# Charged rims and a greasy loop: redesigning a minibinder for a pullulanase domain

The target is a pullulanase from Paenibacillaceae, of which the sequence below may be a single domain. Its binding site poses a mixed chemical problem. Acidic residues crowd the loops on one side (target D35, D36, E37, D74, E76 and E78). Basic residues stand on the strands (target R23, R47 and K61), and a loop offers a greasy patch (target I12, F16, I18 and L19). A binder has to answer charge with opposite charge in one place and cover oily surface in another, often with neighbouring residues.

The binder is a minibinder of 84 residues. Every structure and every outcome described here is computed; no measurement of binding enters the discussion.

Target sequence: MLNFTSYTVDQIKDAFGILSGQRYEFIIDVEVEEDDELYTENGLYIRCLYLVDEEKTGLLKYELIEKVTNRYIDLELEDDELQAVANFCKEHVQDETVK

Starting binder sequence: GPPRRPREDRISTRLVFAQARLLTEFPRRSEEGGPEAAAREALPRARDLIRRAERHPEQAAEEHLLDNFRRFEREVEEIIRAAQ

Folding the sequences together gives this model.
């Protein structure tokens, strides 16, 4: 189970109108149980891009990164975990737009 | 429970985040030092990303990455040309 402990969100500015929709980069600090394969003493975070478009909304890509070392973690999130990340981004994308 | 599946180190994922960085930095650098200087700084980065994308054509088709990098290159080239 992923426990989201903190995050930042930034909207991708597209000066030339190259991309469709609105894109947001999330950096999400995550805790997992010590018996999870994702567990590391250094901690981990998720970097992801979240799309808000007239026709679709959701995660485009994600990366799992070990804190301190900044190494990529070469393990997949499960489908329910990906949905939890997408739901977290959906709930917090309004925080960026309100600023 | 069952072990997690290995995650491939996909070039398309790296390129998607590189695209985001390129687009985020350009307006900031343009505000700091003007659009010509920002374009001259961005052009070699865009060209490097095009070359990386060309080495992985199936992955670079994802999210239109190669086309988008080429469009970005054309935009910054035009800014430089217009400043001459």
């Amino acid at each position: 189970m992923l426990n989201f402990t903190s995050y930042t969100v930034d909207q991708i500015k597209d000066a030339f109108g190259i991309l469709s929709g609105q894109r947001y980069e999330f950096i999400i600090d995550v805790e997992v149980e010590e018996d999870d394969e994702l567990y590391t003493e250094n901690g981990l975070y998720i970097r992801c891009l979240y799309l808000v478009d007239e026709e679709k909304t959701g995660l485009l890509k994600y990366e799992l990164i070990e804190k301190v070392t900044n190494r990529y973690i070469d393990l997949e999130l499960e489908d329910d975990e990906l949905q939890a990340v997408a739901n977290f981004c959906k709930e917090h994308v309004q925080d960026e737009t309100v600023k | 429970g069952p072990p997690r599946r290995p995650r491939e180190d996909r070039i398309s994922t790296r390129l998607v985040f590189a695209q985001a960085r390129l687009l985020t930095e350009f307006p900031r650098r343009s505000e700091e030092g003007g659009p010509e200087a920002a374009a001259r700084e961005a052009l070699p980065r865009a060209r490097d990303l095009i070359r990386r994308a060309e080495r992985h054509p199936e992955q670079a088709a994802e999210e239109h990455l190669l086309d988008n990098f080429r469009r970005f290159e054309r935009e910054v080239e035009e800014i430089i040309r217009a400043a001459q």

In the starting model, the binder's N-terminal loop lies along the acidic side, its helix 1 crosses the strands, and its helix 4 covers target F16 and I18. Each round below changes two residues of the working design, which is replaced only when a variant is predicted to do better.

## S12->P with T13->F

It would seem that S12->P and T13->F together leave predicted affinity for the target lower, so the starting binder remains the working design. Both residues sit near the beginning of helix 1. Before the change, binder S12 hydrogen-bonds to target K61, and binder T13 rests against target K61 and E63. Afterwards P12 leans on target Y72 and makes a backbone hydrogen bond to it, while F13 only grazes that tyrosine. A likely reason is that two small polar residues suited to a charged strand give way to an oily pair that finds little to cover.

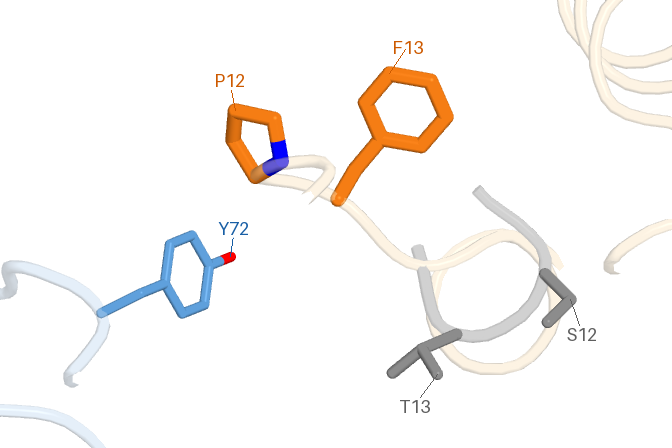
Close-up of S12->P and T13->F beside target Y72, with the old binder laid onto the new pose; the old side chains are gray, the new ones orange and the target's residues blue. In every panel, a dashed line is a polar contact in that particular model; the discussion ignores those that don't recur across predictions.

## F72->K with E75->K

I'd call F72->K with E75->K a clear loser for binding the target, as the model predicts it; the fall is large, and the working design is kept. Both positions lie on helix 4. Binder F72 covers target F16 and I18, and binder E75 also rests against F16. With two lysines, the model no longer settles on a reliable placement for either residue. The probable cause is polarity: a charged lysine is a poor substitute for an aromatic ring on a greasy patch. The two mutations arrive together, so their shares cannot be separated.

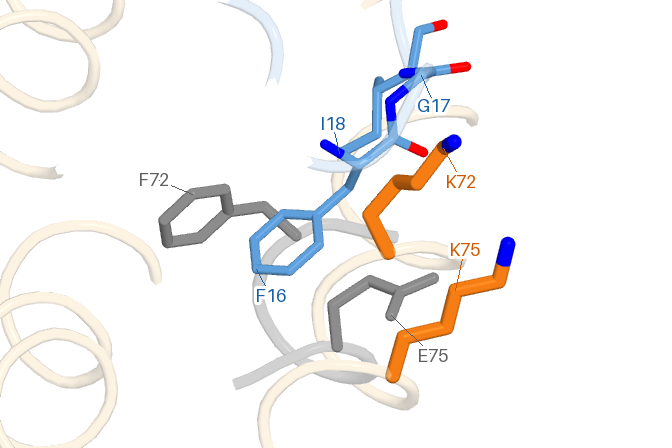
Close-up of F72->K and E75->K near target F16, G17 and I18, with the variant laid onto the earlier design's pose.

## P3->R with R10->I

It seems that P3->R with R10->I, when placed in the working design, is favorable to predicted binding, and the pair is carried forward. Binder P3, in the N-terminal loop, only grazes target E37, whereas R3 lies against that residue and forms a salt bridge with it. Binder R10, at the start of helix 1, sits close to target K61, positive beside positive; I10 removes that clash and rests against target D74. Nearby, binder D9 now pairs with target K61, and binder R14 adds a salt bridge to target D74. Better charge matching is a reasonable explanation, though this round does not say which mutation matters more.

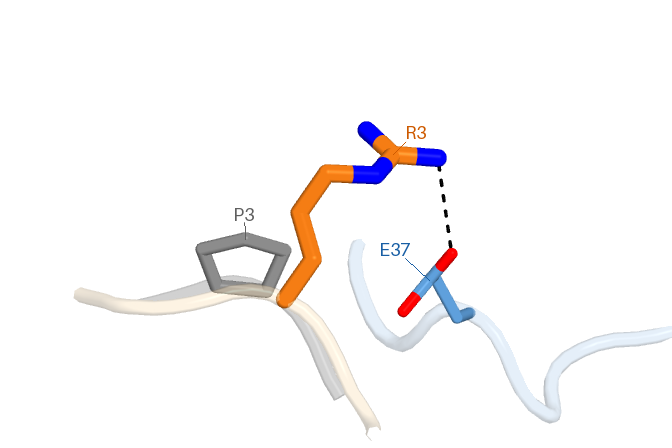
Close-up of P3->R beside target E37.

## R4->E with R7->P

Note on R4->E with R7->P: predicted binding stays put, and the working design is unchanged. On paper both arginines, in the N-terminal loop, look important. Binder R4 forms salt bridges with target D36 and E81, and binder R7 reaches target Y62, D74, L75 and E76. E4 keeps only light contact with target D74, L75 and E76, and P7 has no lasting contact. An acid facing an acidic surface ought to cost something. One possible offset is binder R3, which now hydrogen-bonds with target E76 and rests against target L38.

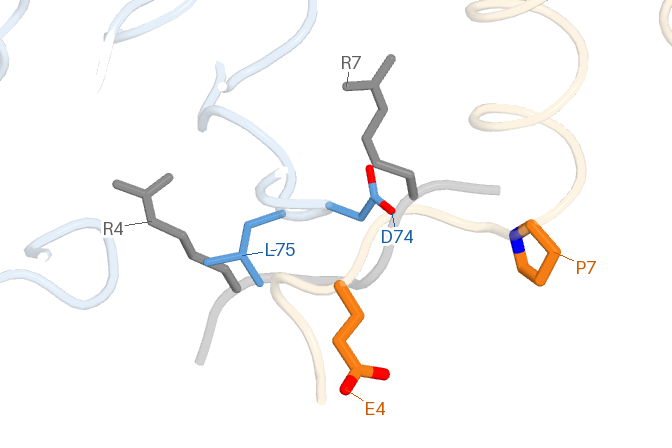
Close-up of R4->E and R7->P near target D74 and L75, with the old binder laid onto the new pose.

## T13->E with E62->W

It would seem that T13->E with E62->W leaves predicted affinity for the target lower, and the pair is dropped. Binder T13, on helix 1, lies against target E63; E13 stays there but sets one negative charge beside another. Binder E62, on helix 3, forms a salt bridge with target K61, which W62 replaces with simple contact. The salt bridge from binder D9 to the same lysine also disappears. Charge accounts plausibly for the result: one repulsion appears and two attractions go.

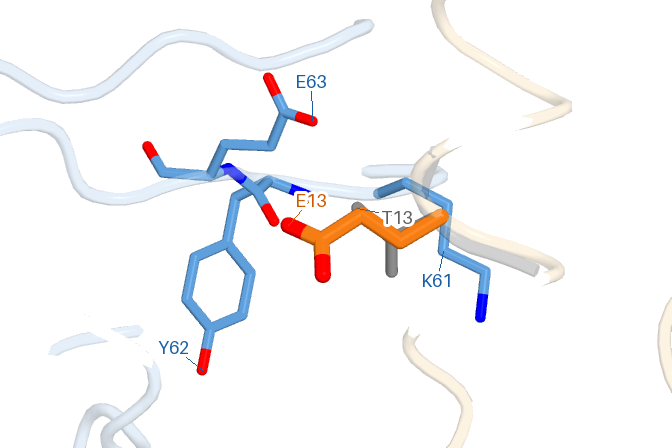
Close-up of T13->E near target K61, Y62 and E63.

## R3->P with R7->P

I'd call R3->P with R7->P neutral for binding the target, on the model's prediction, and the working design stays. P3 restores the starting residue and loses the salt bridge to target E37. P7 still rests against target D74, L75 and E76, but the hydrogen bonds that binder R7 makes to the backbones of target Y62 and D74 are gone. The contacts do not explain why these losses carry no predicted cost. The result does hint that R3 may not have been the main source of the earlier gain.

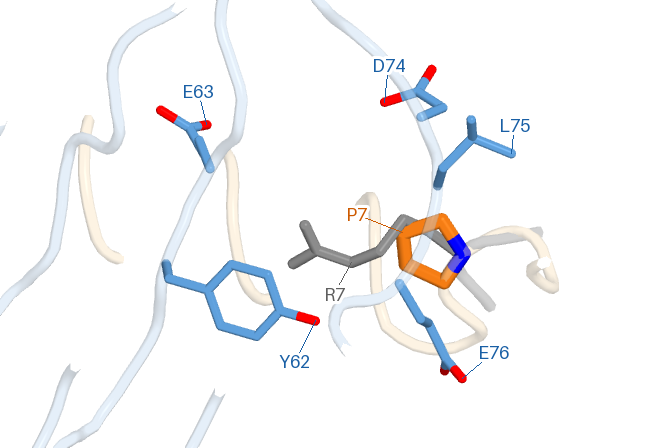
Close-up of R7->P near target Y62, E63, D74, L75 and E76.

## L23->F with T24->N

It seems that L23->F with T24->N, when placed in the working design, is favorable to predicted binding, and both mutations are carried forward. These neighbours lie on helix 1, facing the target's greasy loop. Binder L23 rests against target I12 and L19; the larger, aromatic F23 covers I18 and L19 instead. Binder T24 only grazes target I12 and K13, while N24 settles against I12 and its side chain hydrogen-bonds to the backbone of K13. Binder R71, on helix 4, loses its hydrogen bonds to the backbones of target G17 and I18. The likely benefit is more oily cover beside a new polar contact, with credit shared between the two.

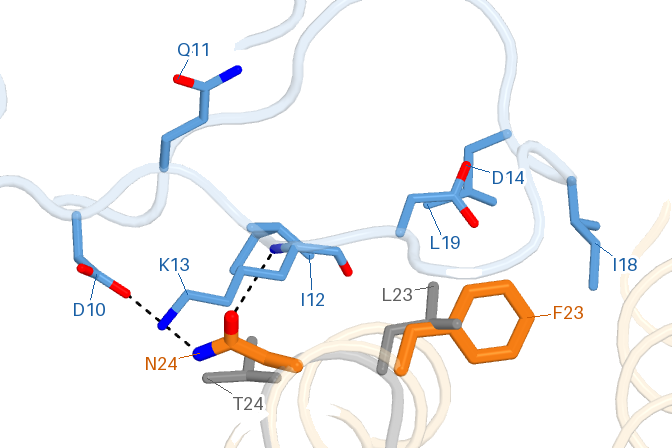
Close-up of L23->F and T24->N near target D10, Q11, I12, K13, D14, I18 and L19.

## R3->A with R14->Q

Note on R3->A with R14->Q: predicted binding stays put, and the working design is kept. In the current model binder R3 only grazes target E37 and E78, so a small alanine gives up little. Binder R14, on helix 1, is busier: it pairs with target E63 and D74 and lies against target Y72. Q14, which has no charge, makes no lasting contact. Salt bridges at a solvent-exposed rim can be worth little overall, which may be why losing these goes unpunished.

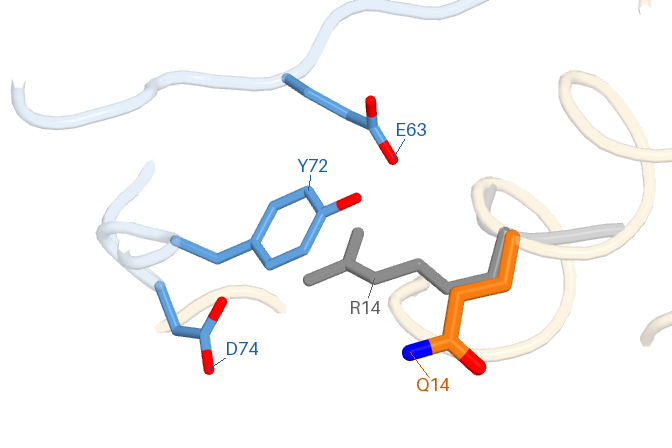
Close-up of R14->Q near target E63, Y72 and D74.

## R14->I with F17->L

It would seem that R14->I with F17->L leaves predicted affinity for the target lower, and the working design is retained. I14 loses the same contacts that Q14 did. Binder F17, in the middle of helix 1, spreads across target R47, C48, L49, K61, Y62 and E63, whereas L17 reaches only E63. The smaller, non-aromatic side chain covers less of the strands, which is a plausible reason for the drop, but the partner mutation prevents a firm assignment.

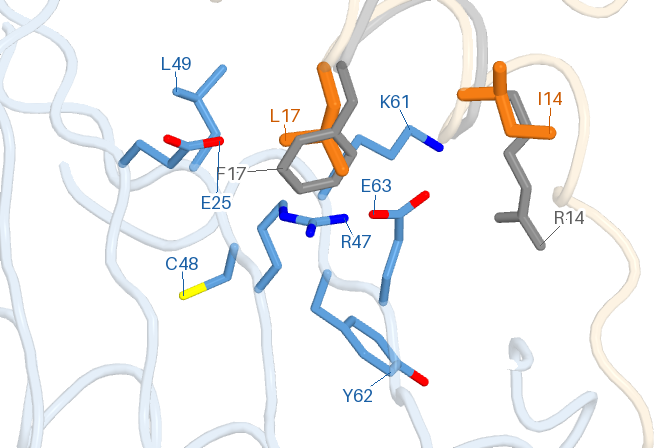
Close-up of R14->I and F17->L near target E25, R47, C48, L49, K61, Y62 and E63.

## R3->P with R7->P, repeated beside F23 and N24

I'd call R3->P with R7->P neutral for binding the target in this background too, again as a prediction, and the working design does not change. P3 grazes target E37, and P7 keeps its contact with target D74, L75 and E76 while losing the hydrogen bonds of binder R7. Binder R5 also loses its contact and salt bridge with target E76. The contacts alone do not account for the lack of a penalty, but the agreement between the two rounds suggests that this loop tolerates change.

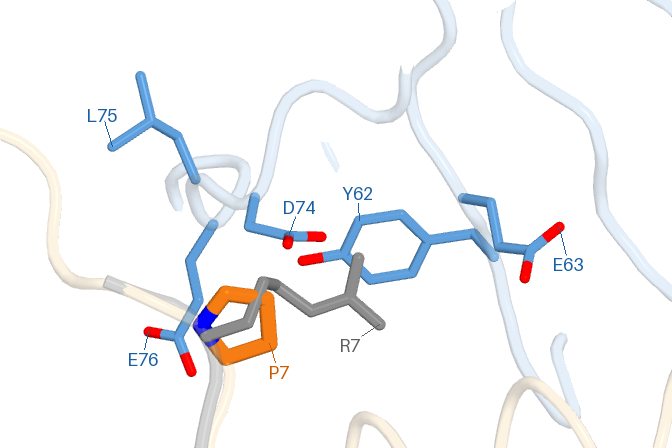
Close-up of R7->P near target Y62, E63, D74, L75 and E76, in the design carrying F23 and N24.

## F17->R with R71->F

It seems that F17->R with R71->F, when placed in the working design, is strongly unfavorable to predicted binding, and the pair is discarded. The whole binder shifts on the target. R17 leaves the strands that binder F17 covered and instead pairs with target D74 and rests against target Y72. On helix 4, binder R71 lies against target I18, but F71 finds no lasting contact. An arginine at position 17 would start out near target R47 and K61, so repulsion between like charges may help to drive the shift.

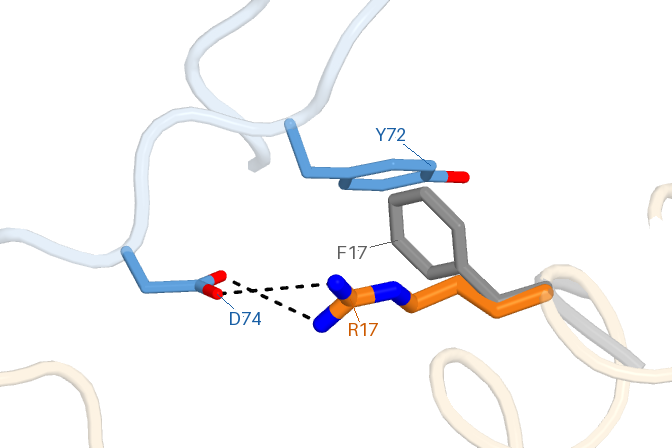
Close-up of F17->R near target Y72 and D74, with the old binder laid onto the new pose.

## R3->H with R71->M

Note on R3->H with R71->M: predicted binding stays put, and the working design is unchanged. H3 still grazes target E37, much as binder R3 does. M71 keeps the contact with target I18, which seems reasonable for a long, oily side chain. Elsewhere binder E63 loses its salt bridge with target R23 and its contact with target L60, without visible cost in the prediction.

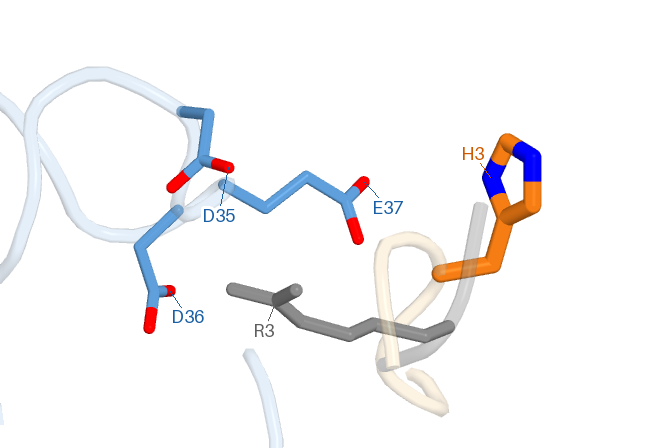
Close-up of R3->H near target D35, D36 and E37.

## V16->P with P27->I

It would seem that V16->P with P27->I leaves predicted affinity for the target lower, and neither mutation is kept. At the end of helix 1, I27 holds on to target K13 and adds contact with target A15. In the middle of that helix, P16 still rests against target K61, as binder V16 does. Around it, however, binder D9, S12 and T13 all lose their contacts with K61. Proline fits poorly inside a helix, so a local disturbance is a fair inference, though not an isolated one.

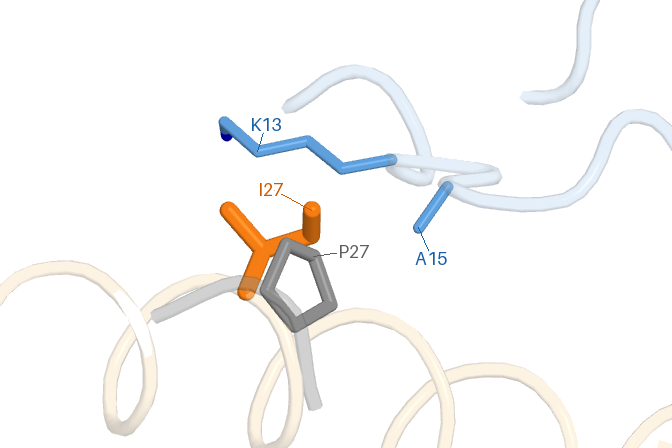
Close-up of P27->I near target K13 and A15.

## R4->K with F17->V

I'd call R4->K with F17->V neutral for binding the target, by prediction, and the working design stands. K4 keeps the positive charge but loses the salt bridges to target D36 and E81, leaving light contact with D74, L75 and E76. V17 touches only target E63, far less than binder F17 covers. Binder R3 partly compensates by pairing with target E37 and resting against L38. The result complicates the earlier reading of F17->L: a smaller side chain at position 17 is not always predicted to be costly.

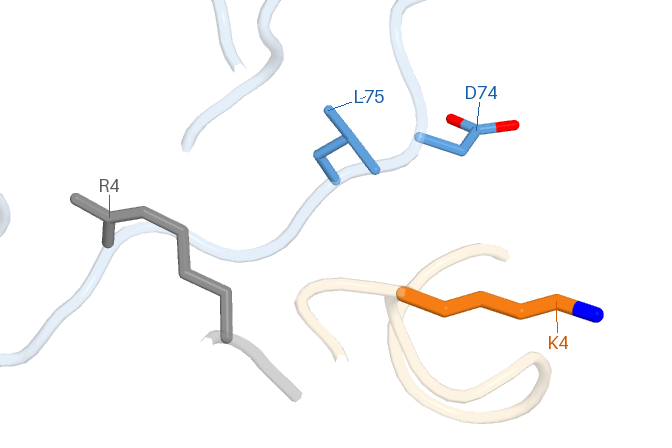
Close-up of R4->K near target D74 and L75, with the old binder laid onto the new pose.

## F72->I with I79->L

It seems that F72->I with I79->L, when placed in the working design, is unfavorable to predicted binding, and the pair is set aside. On helix 4, I72 still rests against target F16 and I18, as binder F72 does, but without an aromatic ring. Binder I79 also touches target F16, and L79 loses that contact. Reduced cover over F16 is the simplest explanation, and either mutation could be responsible.

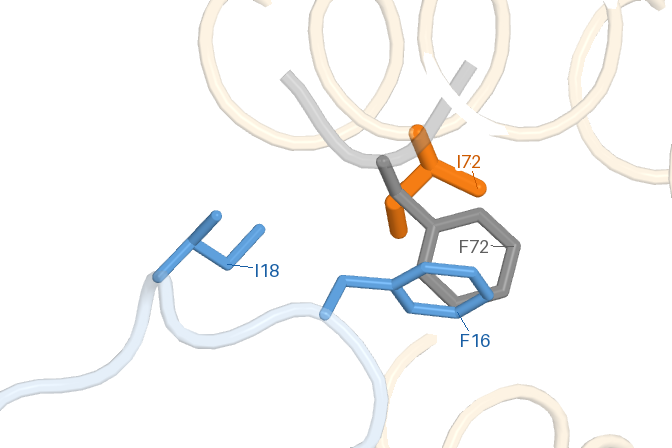
Close-up of F72->I near target F16 and I18.

## P2->A with R5->N

Note on P2->A with R5->N: predicted binding stays put, and the working design is retained. A2 grazes target D35, D36 and E37, where binder P2 grazes only E37. Binder R5 has a salt bridge with target E76 as well as a hydrogen bond between the two backbones. N5 loses the charge pairing but keeps the backbone bond, which may be why little changes.

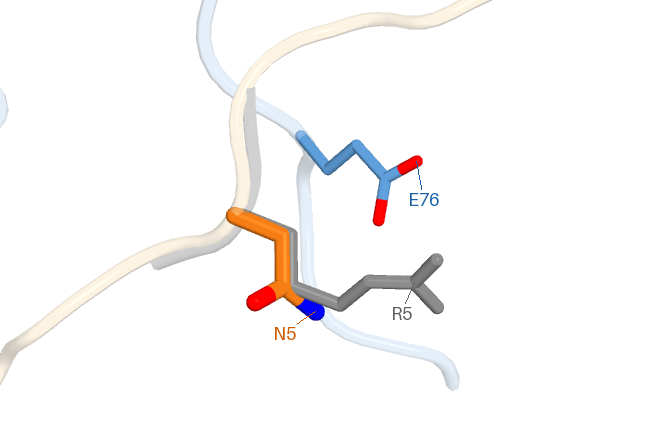
Close-up of R5->N beside target E76.

## R4->K with S12->G

It would seem that R4->K with S12->G leaves predicted affinity for the target about where it was, and the working design is not replaced. K4 again gives up the salt bridges to target D36 and E81, while binder R3 again pairs with target E37. G12 has no side chain with which to keep the hydrogen bond to target K61. That bond therefore appears dispensable, at least in this combination.

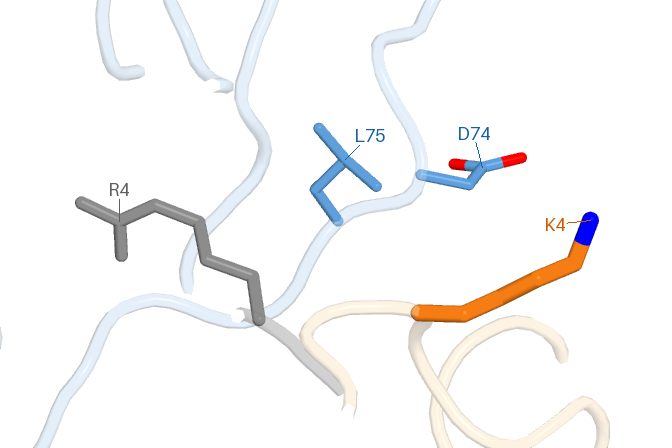
Close-up of R4->K near target D74 and L75, with the old binder laid onto the new pose.

## E63->Q with I79->V

I'd call E63->Q with I79->V neutral for binding the target, as predicted, and the working design is kept. Binder E63, in a loop, pairs with target R23 and rests against target L60; the uncharged Q63 loses the salt bridge and only grazes L60. On helix 4, V79 maintains the contact with target F16. Keeping a branched, oily residue there may help to explain the steady result.

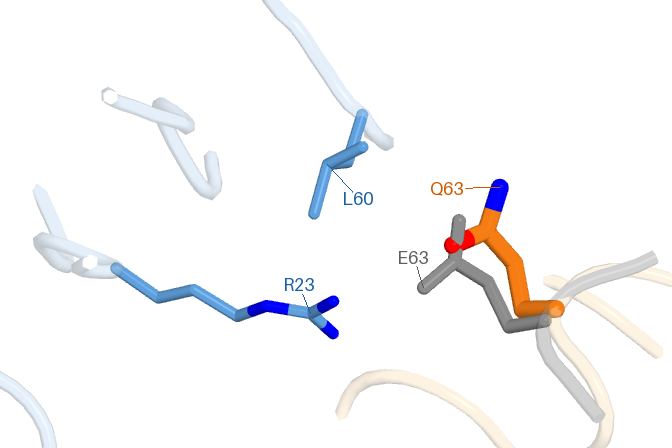
Close-up of E63->Q near target R23 and L60.

## The resulting design

The best design carries four mutations relative to the start: P3->R, R10->I, L23->F and T24->N. It is predicted to bind far better than the starting binder.

Final binder sequence: GPRRRPREDIISTRLVFAQARLFNEFPRRSEEGGPEAAAREALPRARDLIRRAERHPEQAAEEHLLDNFRRFEREVEEIIRAAQ

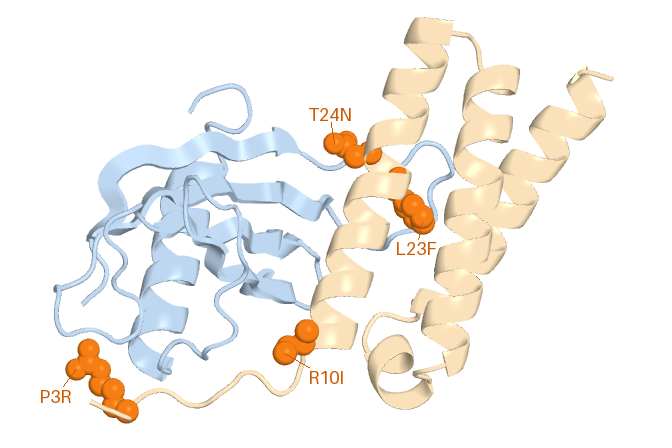
The whole final complex, with the target pale blue, the binder pale orange and the side chains that differ from the start shown as orange spheres.

## What this target wants from a binder

The predictions favor a binder that keeps its greasy surface over the target's loop at I12, F16, I18 and L19. On helix 4, position 72 appears to want an aromatic side chain: both the lysine and the isoleucine variants are predicted to lose, though each came with a partner. Position 79 seems to accept valine as well as isoleucine, while leucine remains in doubt. On helix 1, phenylalanine at 23 and asparagine at 24 are favored as a pair, joining oily cover to a hydrogen bond with the backbone of target K13.

Where helix 1 crosses the strands, the advice is more cautious. Phenylalanine at 17 offers the broadest contact, and arginine there is best avoided, but leucine and valine give different outcomes in different company. Threonine at 13 and valine at 16 are the safer choices, since every variant tried at either position came in a losing pair. Near target K61, the predictions favor an uncharged residue at position 10 over an arginine, and acids at 9 and 62 make sensible partners for the lysine. A further acid beside target E63 is a poor prospect.

The N-terminal loop teaches restraint. Arginines at 3, 4, 5 and 7 match the acidic surface and form many modelled contacts, yet replacing them repeatedly leaves predicted binding unchanged. The same holds for glutamine at 14 and at 63. A long list of salt bridges is therefore weak evidence that a residue is essential, and the predictions favor protecting the oily core before refining the charged rim.